An aspartate, set in a loop just past a short and largely hydrophobic helix, marks this site on the 4Fe4S-binding SPASM domain-containing protein of a Thermoprotei archaeon. The binder is a nanobody (VHH) of 114 residues.

Target sequence, possibly one domain of the protein: MENSENKIIFHSKNHCPSLEACIILDLDTREVCKAIYERPTEDLIRRLNPKLRFTRNYDCIRPYSDYCEEIIILEK

Starting nanobody: QVQLVESGGGLVQAGGSLRLSCAASGSISSSHMTGWYRQAPGKQRELVAAIYKSGRLYYADSVKGRFTLSRDNAKNTVYLQMNSLKPEDTAVYYCNVFRGGDYWGQGTQVTVSS

The two are predicted to dock like this:
Amino acid sequence: MENSENKIIFHSKNHCPSLEACIILDLDTREVCKAIYERPTEDLIRRLNPKLRFTRNYDCIRPYSDYCEEIIILEK
Amino acid sequence: QVQLVESGGGLVQAGGSLRLSCAASGSISSSHMTGWYRQAPGKQRELVAAIYKSGRLYYADSVKGRFTLSRDNAKNTVYLQMNSLKPEDTAVYYCNVFRGGDYWGQGTQVTVSS
């Protein structure tokens, strides 16, 4: 693999239905967003470009941080 | 809209105590989460303590056993009792209410001197 892998890091502070649901249901976003929402989000963006990958930095996620650090990677 | 006003910050020696107050202009008993964040210079704002609508409490590992969050629904006020303060607790403390979105206070400075 070349060292030219493209990575975009987002700091999301906008309205997030998953965050709101976790707060309402008293669930841990670190567990729920990883187990339930990461793969479907990746699948959705892969419909736009199948070389895209999606993940989060679960050490930097709301409400424990004031934003969610989200990562999109363009693979070859 | 919810307006939040923090008070109770100040300068205290290590090992001391402070009590922060956050008065809300609207009912906080209907909020999904209410609590305190803090931000030290050059650092990310982090959740320190929160109380959920159910009454369940969250504390960051760094403050467990030293800080106590309480809520007075009749006064629309939340309190953060901070005991055994350390220099690393120095930060601006922000009151936060989550109800379909975030509402923030203006912040109150807490400085812990060694």

Every structure and binding outcome here comes from prediction, and none from measurement. Numbering runs sequentially along each chain, without an antibody scheme. Substitutions are always in the nanobody, and each mutant is built on and compared with the template, the best design so far. The first template is the starting nanobody, which the modelling cannot place reliably on the target.

## Mutant 1: p.Arg56His

Arg56 lies in CDR2 and, with the template unplaced, has no known partner. Predicted binding after p.Arg56His is weaker. The mutant also lacks a credible pose, so no contact explains the decline, and Arg56 stays.

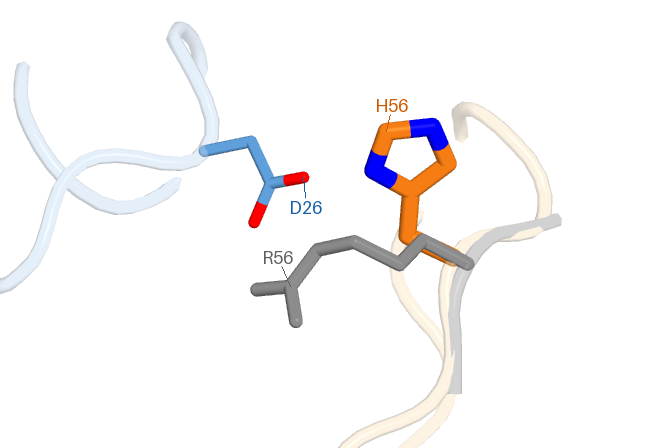
Close-up of p.Arg56His near target Asp26, with the old side chain in gray, the new one in orange and target residues in blue. In every panel, a dashed line is a polar contact in that particular model; a bond that most other predictions lack is treated as absent in the text.

## Mutant 2: p.Arg56Ser

The same arginine, still without assignable contacts, becomes a small, polar serine. The computed effect on binding is detrimental. There is again no dependable complex to interpret, and the template stands.

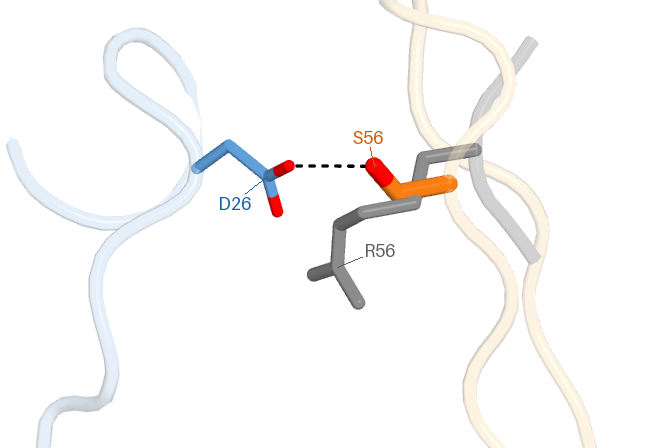
The p.Arg56Ser substitution beside target Asp26.

## Mutant 3: p.Ser54Asn

Ser54, also in CDR2 and with no established partner, trades its hydroxyl for a larger amide. The p.Ser54Asn variant is predicted to behave as a poorer binder. Its position on the target remains uncertain, leaving the cause unknown, and serine is kept.

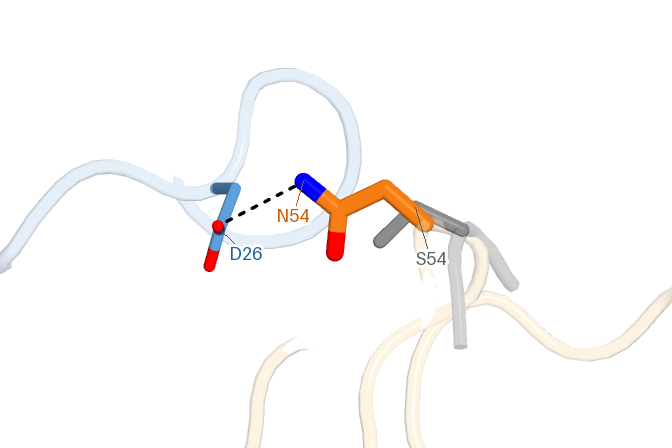
The p.Ser54Asn substitution beside target Asp26.

## Mutant 4: p.Tyr52Arg

Tyr52 of CDR2, whose contacts are likewise undefined, gives way to a long, positively charged side chain. Grafting p.Tyr52Arg onto the template greatly improves its predicted grip on the target.

A defined complex now appears. Arg52 forms a salt bridge with target Asp26, hydrogen-bonds to the backbone of Cys22 and Ile23, and lies against Ile23 and Asp26. Backbone carbonyls near the end of a helix often lack partners, and a guanidinium group can serve them while pairing with a nearby carboxylate. That probably anchors the nanobody. This mutant becomes the template.

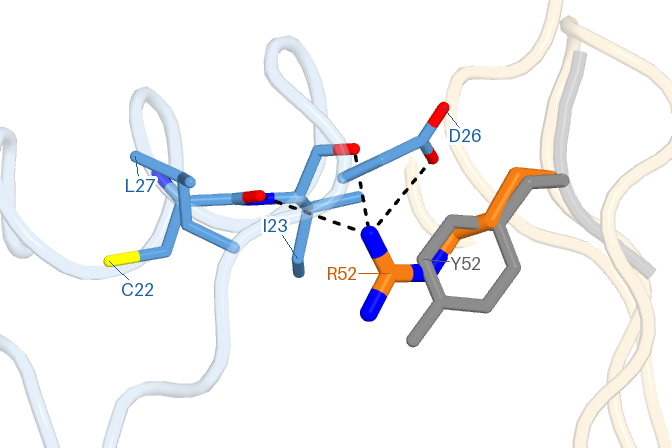
The p.Tyr52Arg substitution with target Cys22, Ile23, Asp26 and Leu27.

## Mutant 5: p.Phe98Met

Phe98 in CDR3 rests on the target helix at Leu19, Glu20 and Ile23. Following p.Phe98Met, the modelled complex shows essentially unchanged binding.

Met98 reaches only Ile23. However, nanobody His32 gains packing and a hydrogen bond with Glu20, and Met33 meets Ile23, while the salt bridges from nanobody Arg45 to Asp66 and Arg56 to Asp26 disappear. The changes seem to cancel, suggesting that a ring is not essential here. The template keeps Phe98.

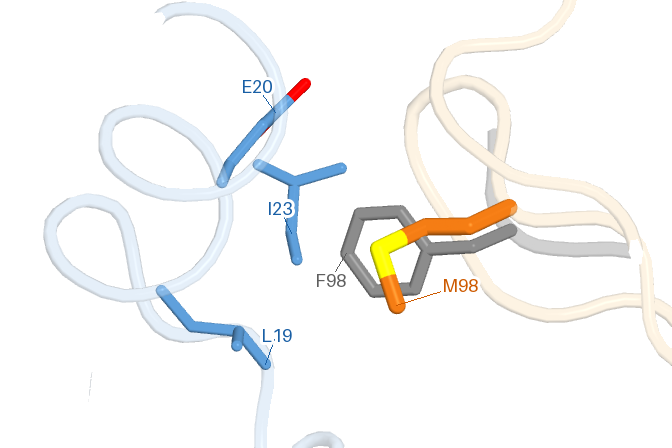
The p.Phe98Met substitution with target Leu19, Glu20 and Ile23.

## Mutant 6: p.Arg52Tyr and p.Gly100Asp

Arg52 engages target Cys22, Ile23 and Asp26, whereas Gly100 in CDR3 only grazes His15 and Glu20. Predicted binding after p.Arg52Tyr and p.Gly100Asp is much weaker.

The defined pose is gone. Since the starting nanobody with Tyr52 had none either, the reversion could account for this alone. Asp100 might also repel Glu20, but its effect cannot be separated. Neither substitution is kept.

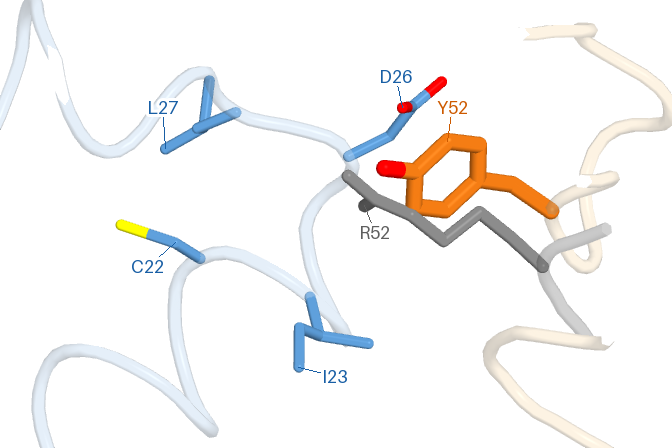
The p.Arg52Tyr substitution with target Cys22, Ile23, Asp26 and Leu27.

## Mutant 7: p.Arg56Leu and p.Phe98Tyr

Arg56 lies against target Asp26 and makes a salt bridge to it, and Phe98 covers Leu19, Glu20 and Ile23. The computed effect of the pair on binding is favorable.

Leu56 still touches Asp26, without the charge pairing, and Tyr98 sits on Glu20 and Ile23. Arg52 keeps its salt bridge, though it no longer packs against Asp26. A second arginine at this aspartate may be redundant, and tyrosine may suit a surface that mixes polar and nonpolar groups. The gain cannot be assigned to either substitution, and both enter the template.

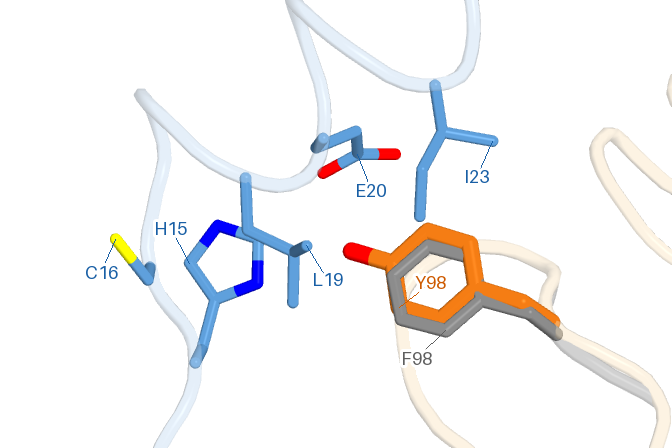
The p.Phe98Tyr substitution with target His15, Cys16, Leu19, Glu20 and Ile23.

## Mutant 8: p.Arg52Asn and p.Tyr98Met

In this template, Arg52 hydrogen-bonds to the backbone of target Cys22, Ile23 and Leu27, leans on Ile23 and pairs with Asp26. Tyr98 contacts Glu20 and Ile23. The double mutant is predicted to behave as a severely compromised binder.

No trustworthy pose remains. Methionine at 98 was tolerated earlier, so suspicion falls on Asn52, which can donate hydrogen bonds but is short and uncharged. Both substitutions are dropped.

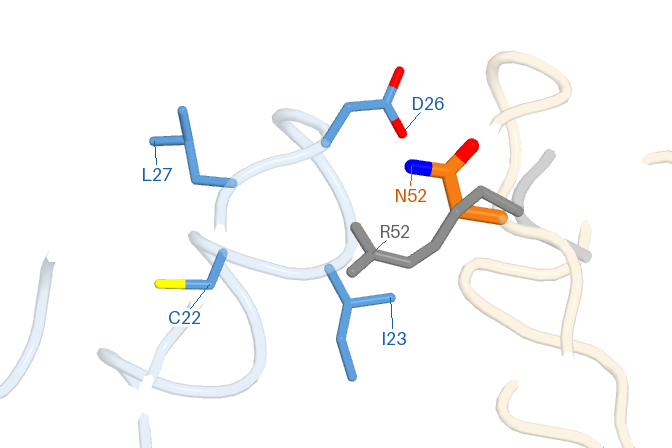
The p.Arg52Asn substitution, laid onto the template's pose, with target Cys22, Ile23, Asp26 and Leu27.

## Mutant 9: p.Arg52Thr

Here only Arg52 changes, with its backbone hydrogen bonds and Asp26 salt bridge at stake. Grafting p.Arg52Thr onto the template sharply loosens its modelled grip.

The nanobody can no longer be placed with confidence, which shows that a change at 52 is enough to undo the pose. A short, branched alcohol presumably cannot reach across the end of the target helix. Arg52 stays.

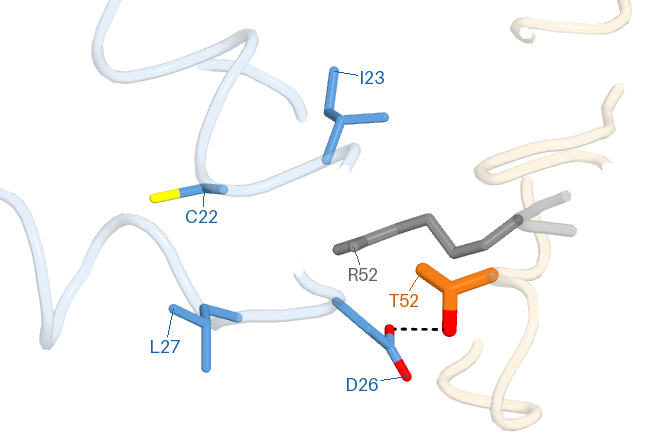
The p.Arg52Thr substitution with target Cys22, Ile23, Asp26 and Leu27.

## Mutant 10: p.Met33Leu

Met33 in CDR1 rests against target Pro63. Following p.Met33Leu, the complex shows about the same predicted binding.

Leu33 touches both Ile23 and Pro63. Tyr98 gains a hydrogen bond to Glu20 and Arg52 packs against Asp26, but framework Arg45 loses its packing and backbone hydrogen bond with Asp66. Leucine appears to fill this nonpolar space about as well as methionine, which the template retains.

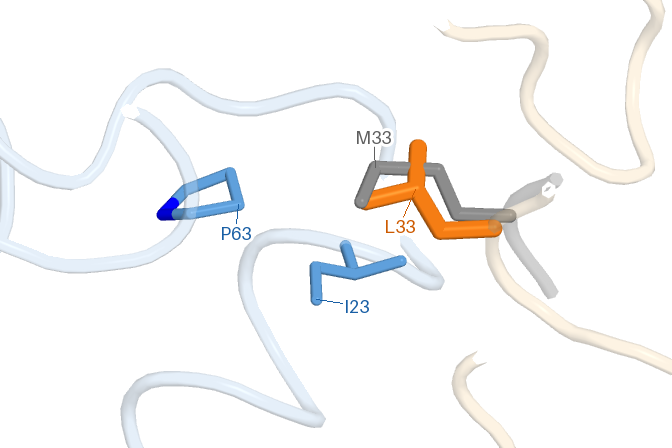
The p.Met33Leu substitution with target Ile23 and Pro63.

## Mutant 11: p.Leu56Gly and p.Tyr98Lys

Leu56 lies against target Asp26, and Tyr98 against Glu20 and Ile23. Computed binding after p.Leu56Gly and p.Tyr98Lys is weaker.

Gly56 makes no lasting contact, and Lys98 touches Ile23 without forming a salt bridge to Glu20. Nanobody Ser54 loses its hydrogen bond to Asp26, Trp104 leaves Asp66, and Arg52 shifts its packing from Ile23 to Asp26. Reduced surface coverage is a plausible cause, though either substitution could be responsible. Neither is kept.

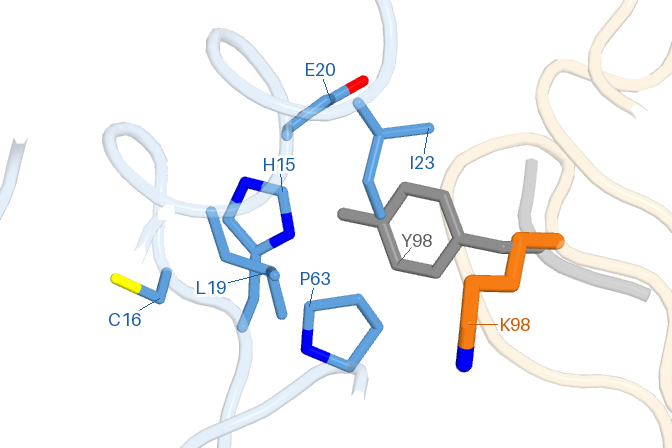
The p.Tyr98Lys substitution with target His15, Cys16, Leu19, Glu20, Ile23 and Pro63.

## Mutant 12: p.Arg52Leu

Arg52, which combines polar bonds around target Asp26 with nonpolar contact to Ile23, becomes purely hydrophobic. The predicted effect of p.Arg52Leu on binding is strongly detrimental.

The modelling finds no reliable placement. Leucine could in principle pack against Ile23, but it offers nothing to carbonyls or a carboxylate, so nonpolar contact alone seems insufficient. The template is unchanged.

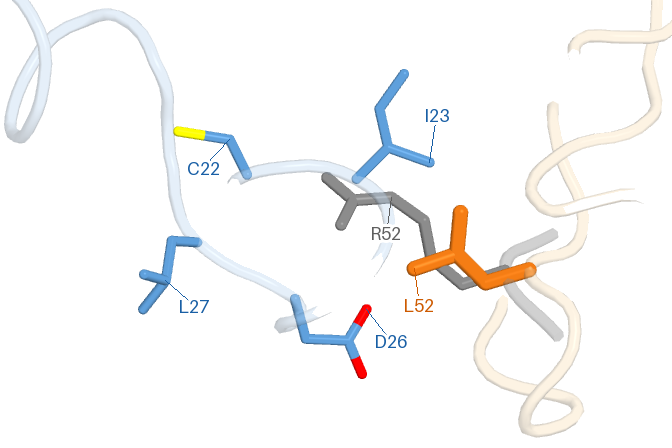
The p.Arg52Leu substitution with target Cys22, Ile23, Asp26 and Leu27.

## Mutant 13: p.Tyr58Phe and p.Gly100Asn

Tyr58 in CDR2 packs against target Tyr64, and Gly100 sits at the fringe of His15 and Glu20. The double mutant is predicted to behave as a binder roughly equivalent to the template.

Phe58 preserves the Tyr64 contact, and Asn100 stays as peripheral as glycine. Unless opposing effects cancel, the hydroxyl at 58 is dispensable and position 100 has room for a neutral side chain. Neither substitution is carried forward.

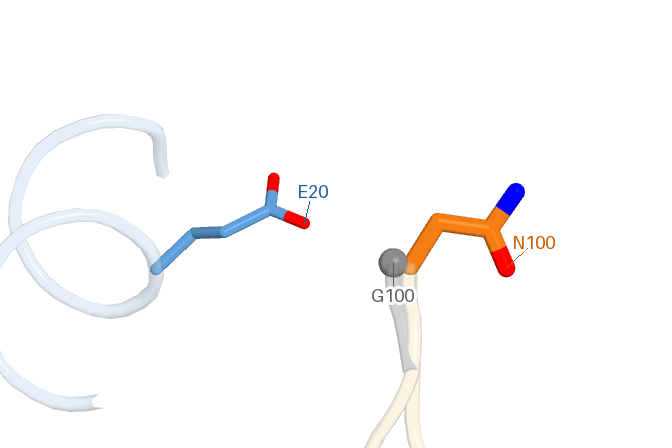
The p.Gly100Asn substitution beside target Glu20.

## Mutant 14: p.Ser54Val and p.Tyr98Asp

Ser54 hydrogen-bonds to target Asp26, while Tyr98 covers Glu20 and Ile23. Grafting both substitutions onto the template greatly loosens its predicted grip.

The pose is lost even though Arg52 is present. Valine cannot replace the serine's hydrogen bond, and Asp98 would put a small, negative side chain near Glu20 and a hydrophobic patch. Either or both could be to blame, and both are discarded.

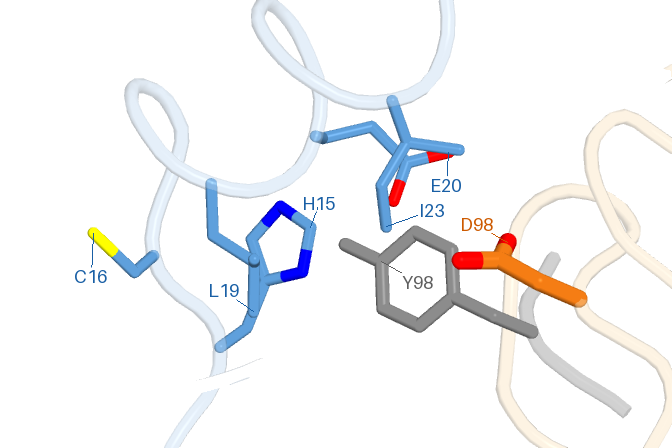
The p.Tyr98Asp substitution with target His15, Cys16, Leu19, Glu20 and Ile23.

## Mutant 15: p.Met33Ile and p.Leu56Arg

Met33 contacts target Pro63, and Leu56 contacts Asp26. Following p.Met33Ile and p.Leu56Arg, the modelled complex shows heavily impaired binding.

Ile33 touches Ile23 instead of Pro63, and Arg56 restores its salt bridge with Asp26. Arg52 now packs against Asp26 but loses both packing and a hydrogen bond with Ile23, and framework Gln44 loses its hydrogen bond to Tyr67. Isoleucine's branching close to the backbone may shift the fit, or the arginines may compete for Asp26. These possibilities remain unresolved, and the template stands.

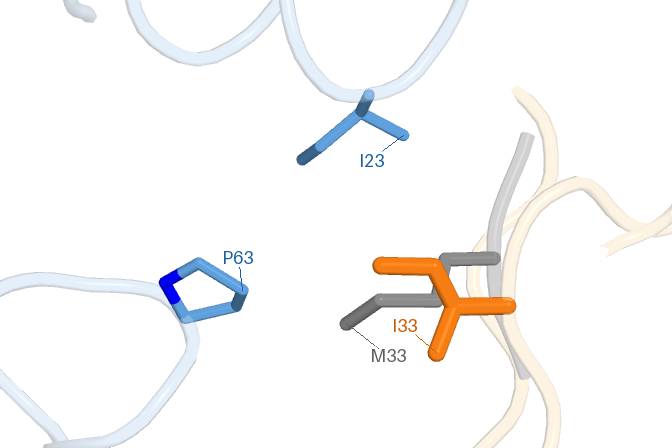
The p.Met33Ile substitution with target Ile23 and Pro63.

## Mutant 16: p.Leu56Asn

Leu56, resting on target Asp26, becomes a polar residue of similar size. Predicted binding after p.Leu56Asn is about the same.

Asn56 keeps the packing and adds a hydrogen bond to Asp26, while Arg52 moves its packing from Ile23 to Asp26. The new bond may merely replace one to water. Position 56 apparently need not be hydrophobic, but Leu56 remains in the template.

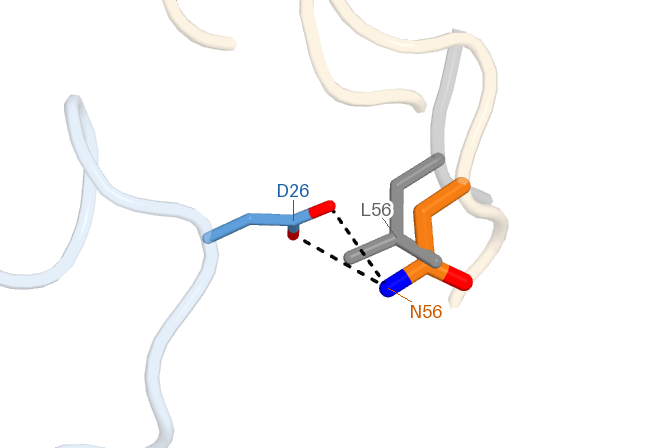
The p.Leu56Asn substitution beside target Asp26.

## Mutant 17: p.Gly101Leu

Gly101 in CDR3 has no persistent contact with the target. The computed effect of p.Gly101Leu on binding is favorable.

Leu101 reaches target His15, and nanobody His32 now packs against Glu20 and Ile23 and hydrogen-bonds to Glu20. Meanwhile, Arg52 loses its Asp26 salt bridge and its hydrogen bond to Ile23, and Arg45 loses its backbone hydrogen bond with Asp66. Broader coverage of the helix and the loop before it seems to outweigh these losses. Arg52 still bonds to the backbone of Cys22 and Leu27, hinting that those bonds matter more than its ion pair. This mutant becomes the template.

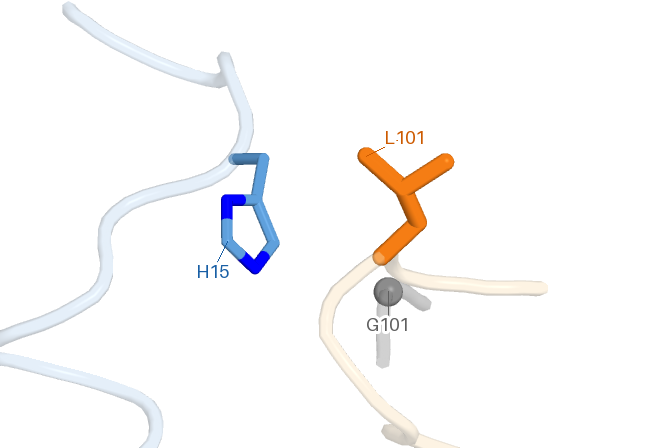
The p.Gly101Leu substitution beside target His15.

## Mutant 18: p.Met33Leu and p.Tyr58Leu

Met33 now touches both target Ile23 and Pro63, and Tyr58 lies against Tyr64. The double mutant is predicted to behave as a weaker binder.

Both leucines keep those partners. Arg52 regains its salt bridge and Arg45 its backbone bond with Asp66, but His32 and Arg52 leave Ile23, and Arg52 loses its bond to Cys22. Because p.Met33Leu was neutral on an earlier template, loss of the ring at 58 is the likelier cause, although it is not tested alone. Neither substitution is kept.

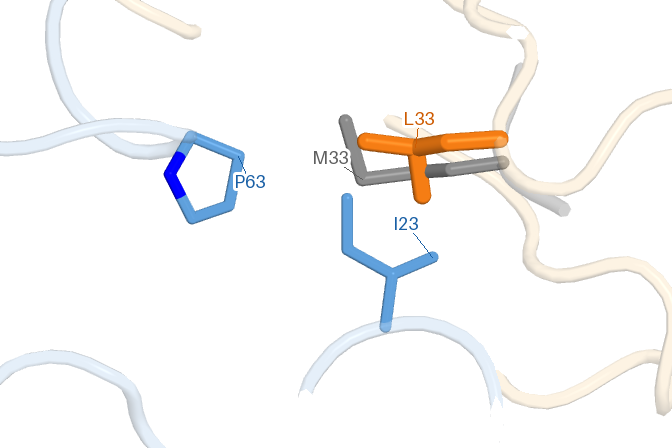
The p.Met33Leu substitution with target Ile23 and Pro63.

## Mutant 19: p.Arg52Asp

Arg52 hydrogen-bonds to the backbone of target Cys22 and Leu27 and lies against Ile23 and Asp26. Grafting the charge reversal p.Arg52Asp onto the template drastically loosens its predicted grip.

No convincing pose survives. Aspartate cannot donate hydrogen bonds to those carbonyls and would probably repel Asp26. Arg52 is retained.

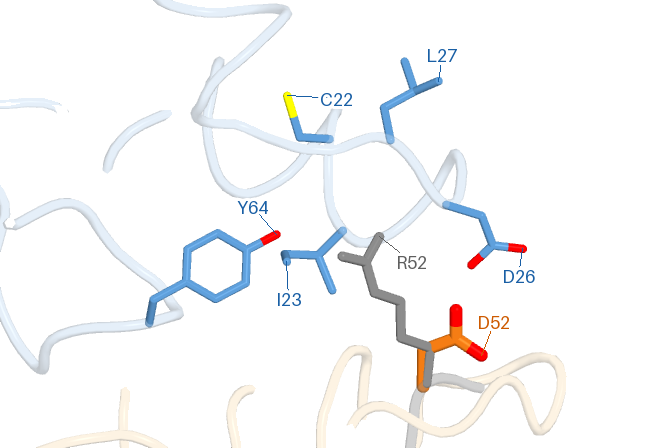
The p.Arg52Asp substitution, laid onto the template's pose, with target Cys22, Ile23, Asp26, Leu27 and Tyr64.

## The resulting design and the target's preferences

The best design overall is mutant 17, carrying p.Tyr52Arg, p.Arg56Leu, p.Phe98Tyr and p.Gly101Leu. It is predicted to bind far better than the starting nanobody, with moderate confidence in the modelled interface.

Final sequence: QVQLVESGGGLVQAGGSLRLSCAASGSISSSHMTGWYRQAPGKQRELVAAIRKSGLLYYADSVKGRFTLSRDNAKNTVYLQMNSLKPEDTAVYYCNVYRGLDYWGQGTQVTVSS

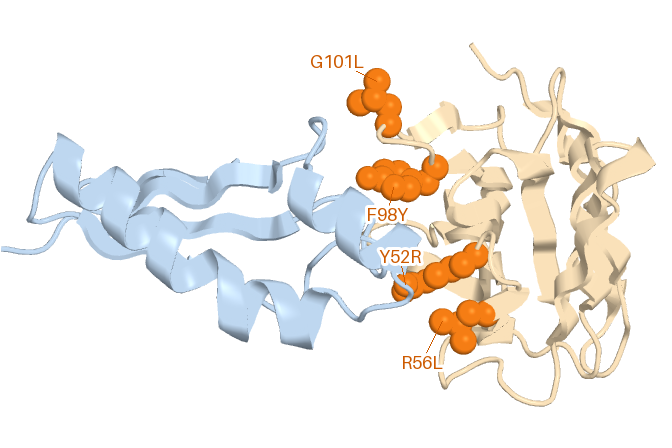
The whole final complex, with the target in pale blue, the nanobody in pale orange and side chains that differ from the start as orange spheres.

Above all, the predictions favor arginine at nanobody position 52, where it donates hydrogen bonds to the target backbone beside Asp26. Every design with another residue there lacks a reliable pose. Around Asp26, they support a hydrogen-bonding serine at 54 and a medium-sized neutral residue, leucine or asparagine, at 56.

Along the target helix, they favor a large uncharged side chain at 98, with His32 engaging Glu20, Ile23 and Ile24. Leucine is preferred to glycine at 101, where it reaches His15. Methionine or leucine at 33 spans Ile23 and Pro63, and an aromatic ring at 58 appears to suit Tyr64. Framework Tyr37, Gln44, Arg45, Leu47 and Trp104 hold the target loop from Pro63 to Tyr67, though none is varied.

The predictions argue against replacing Arg52 and, less firmly because the evidence comes from double mutants, against a charge at 98, valine at 54, isoleucine at 33, leucine at 58, or glycine or arginine at 56. They also caution against pursuing salt bridges for their own sake, since predicted binding here can improve as one is lost and decline as it returns.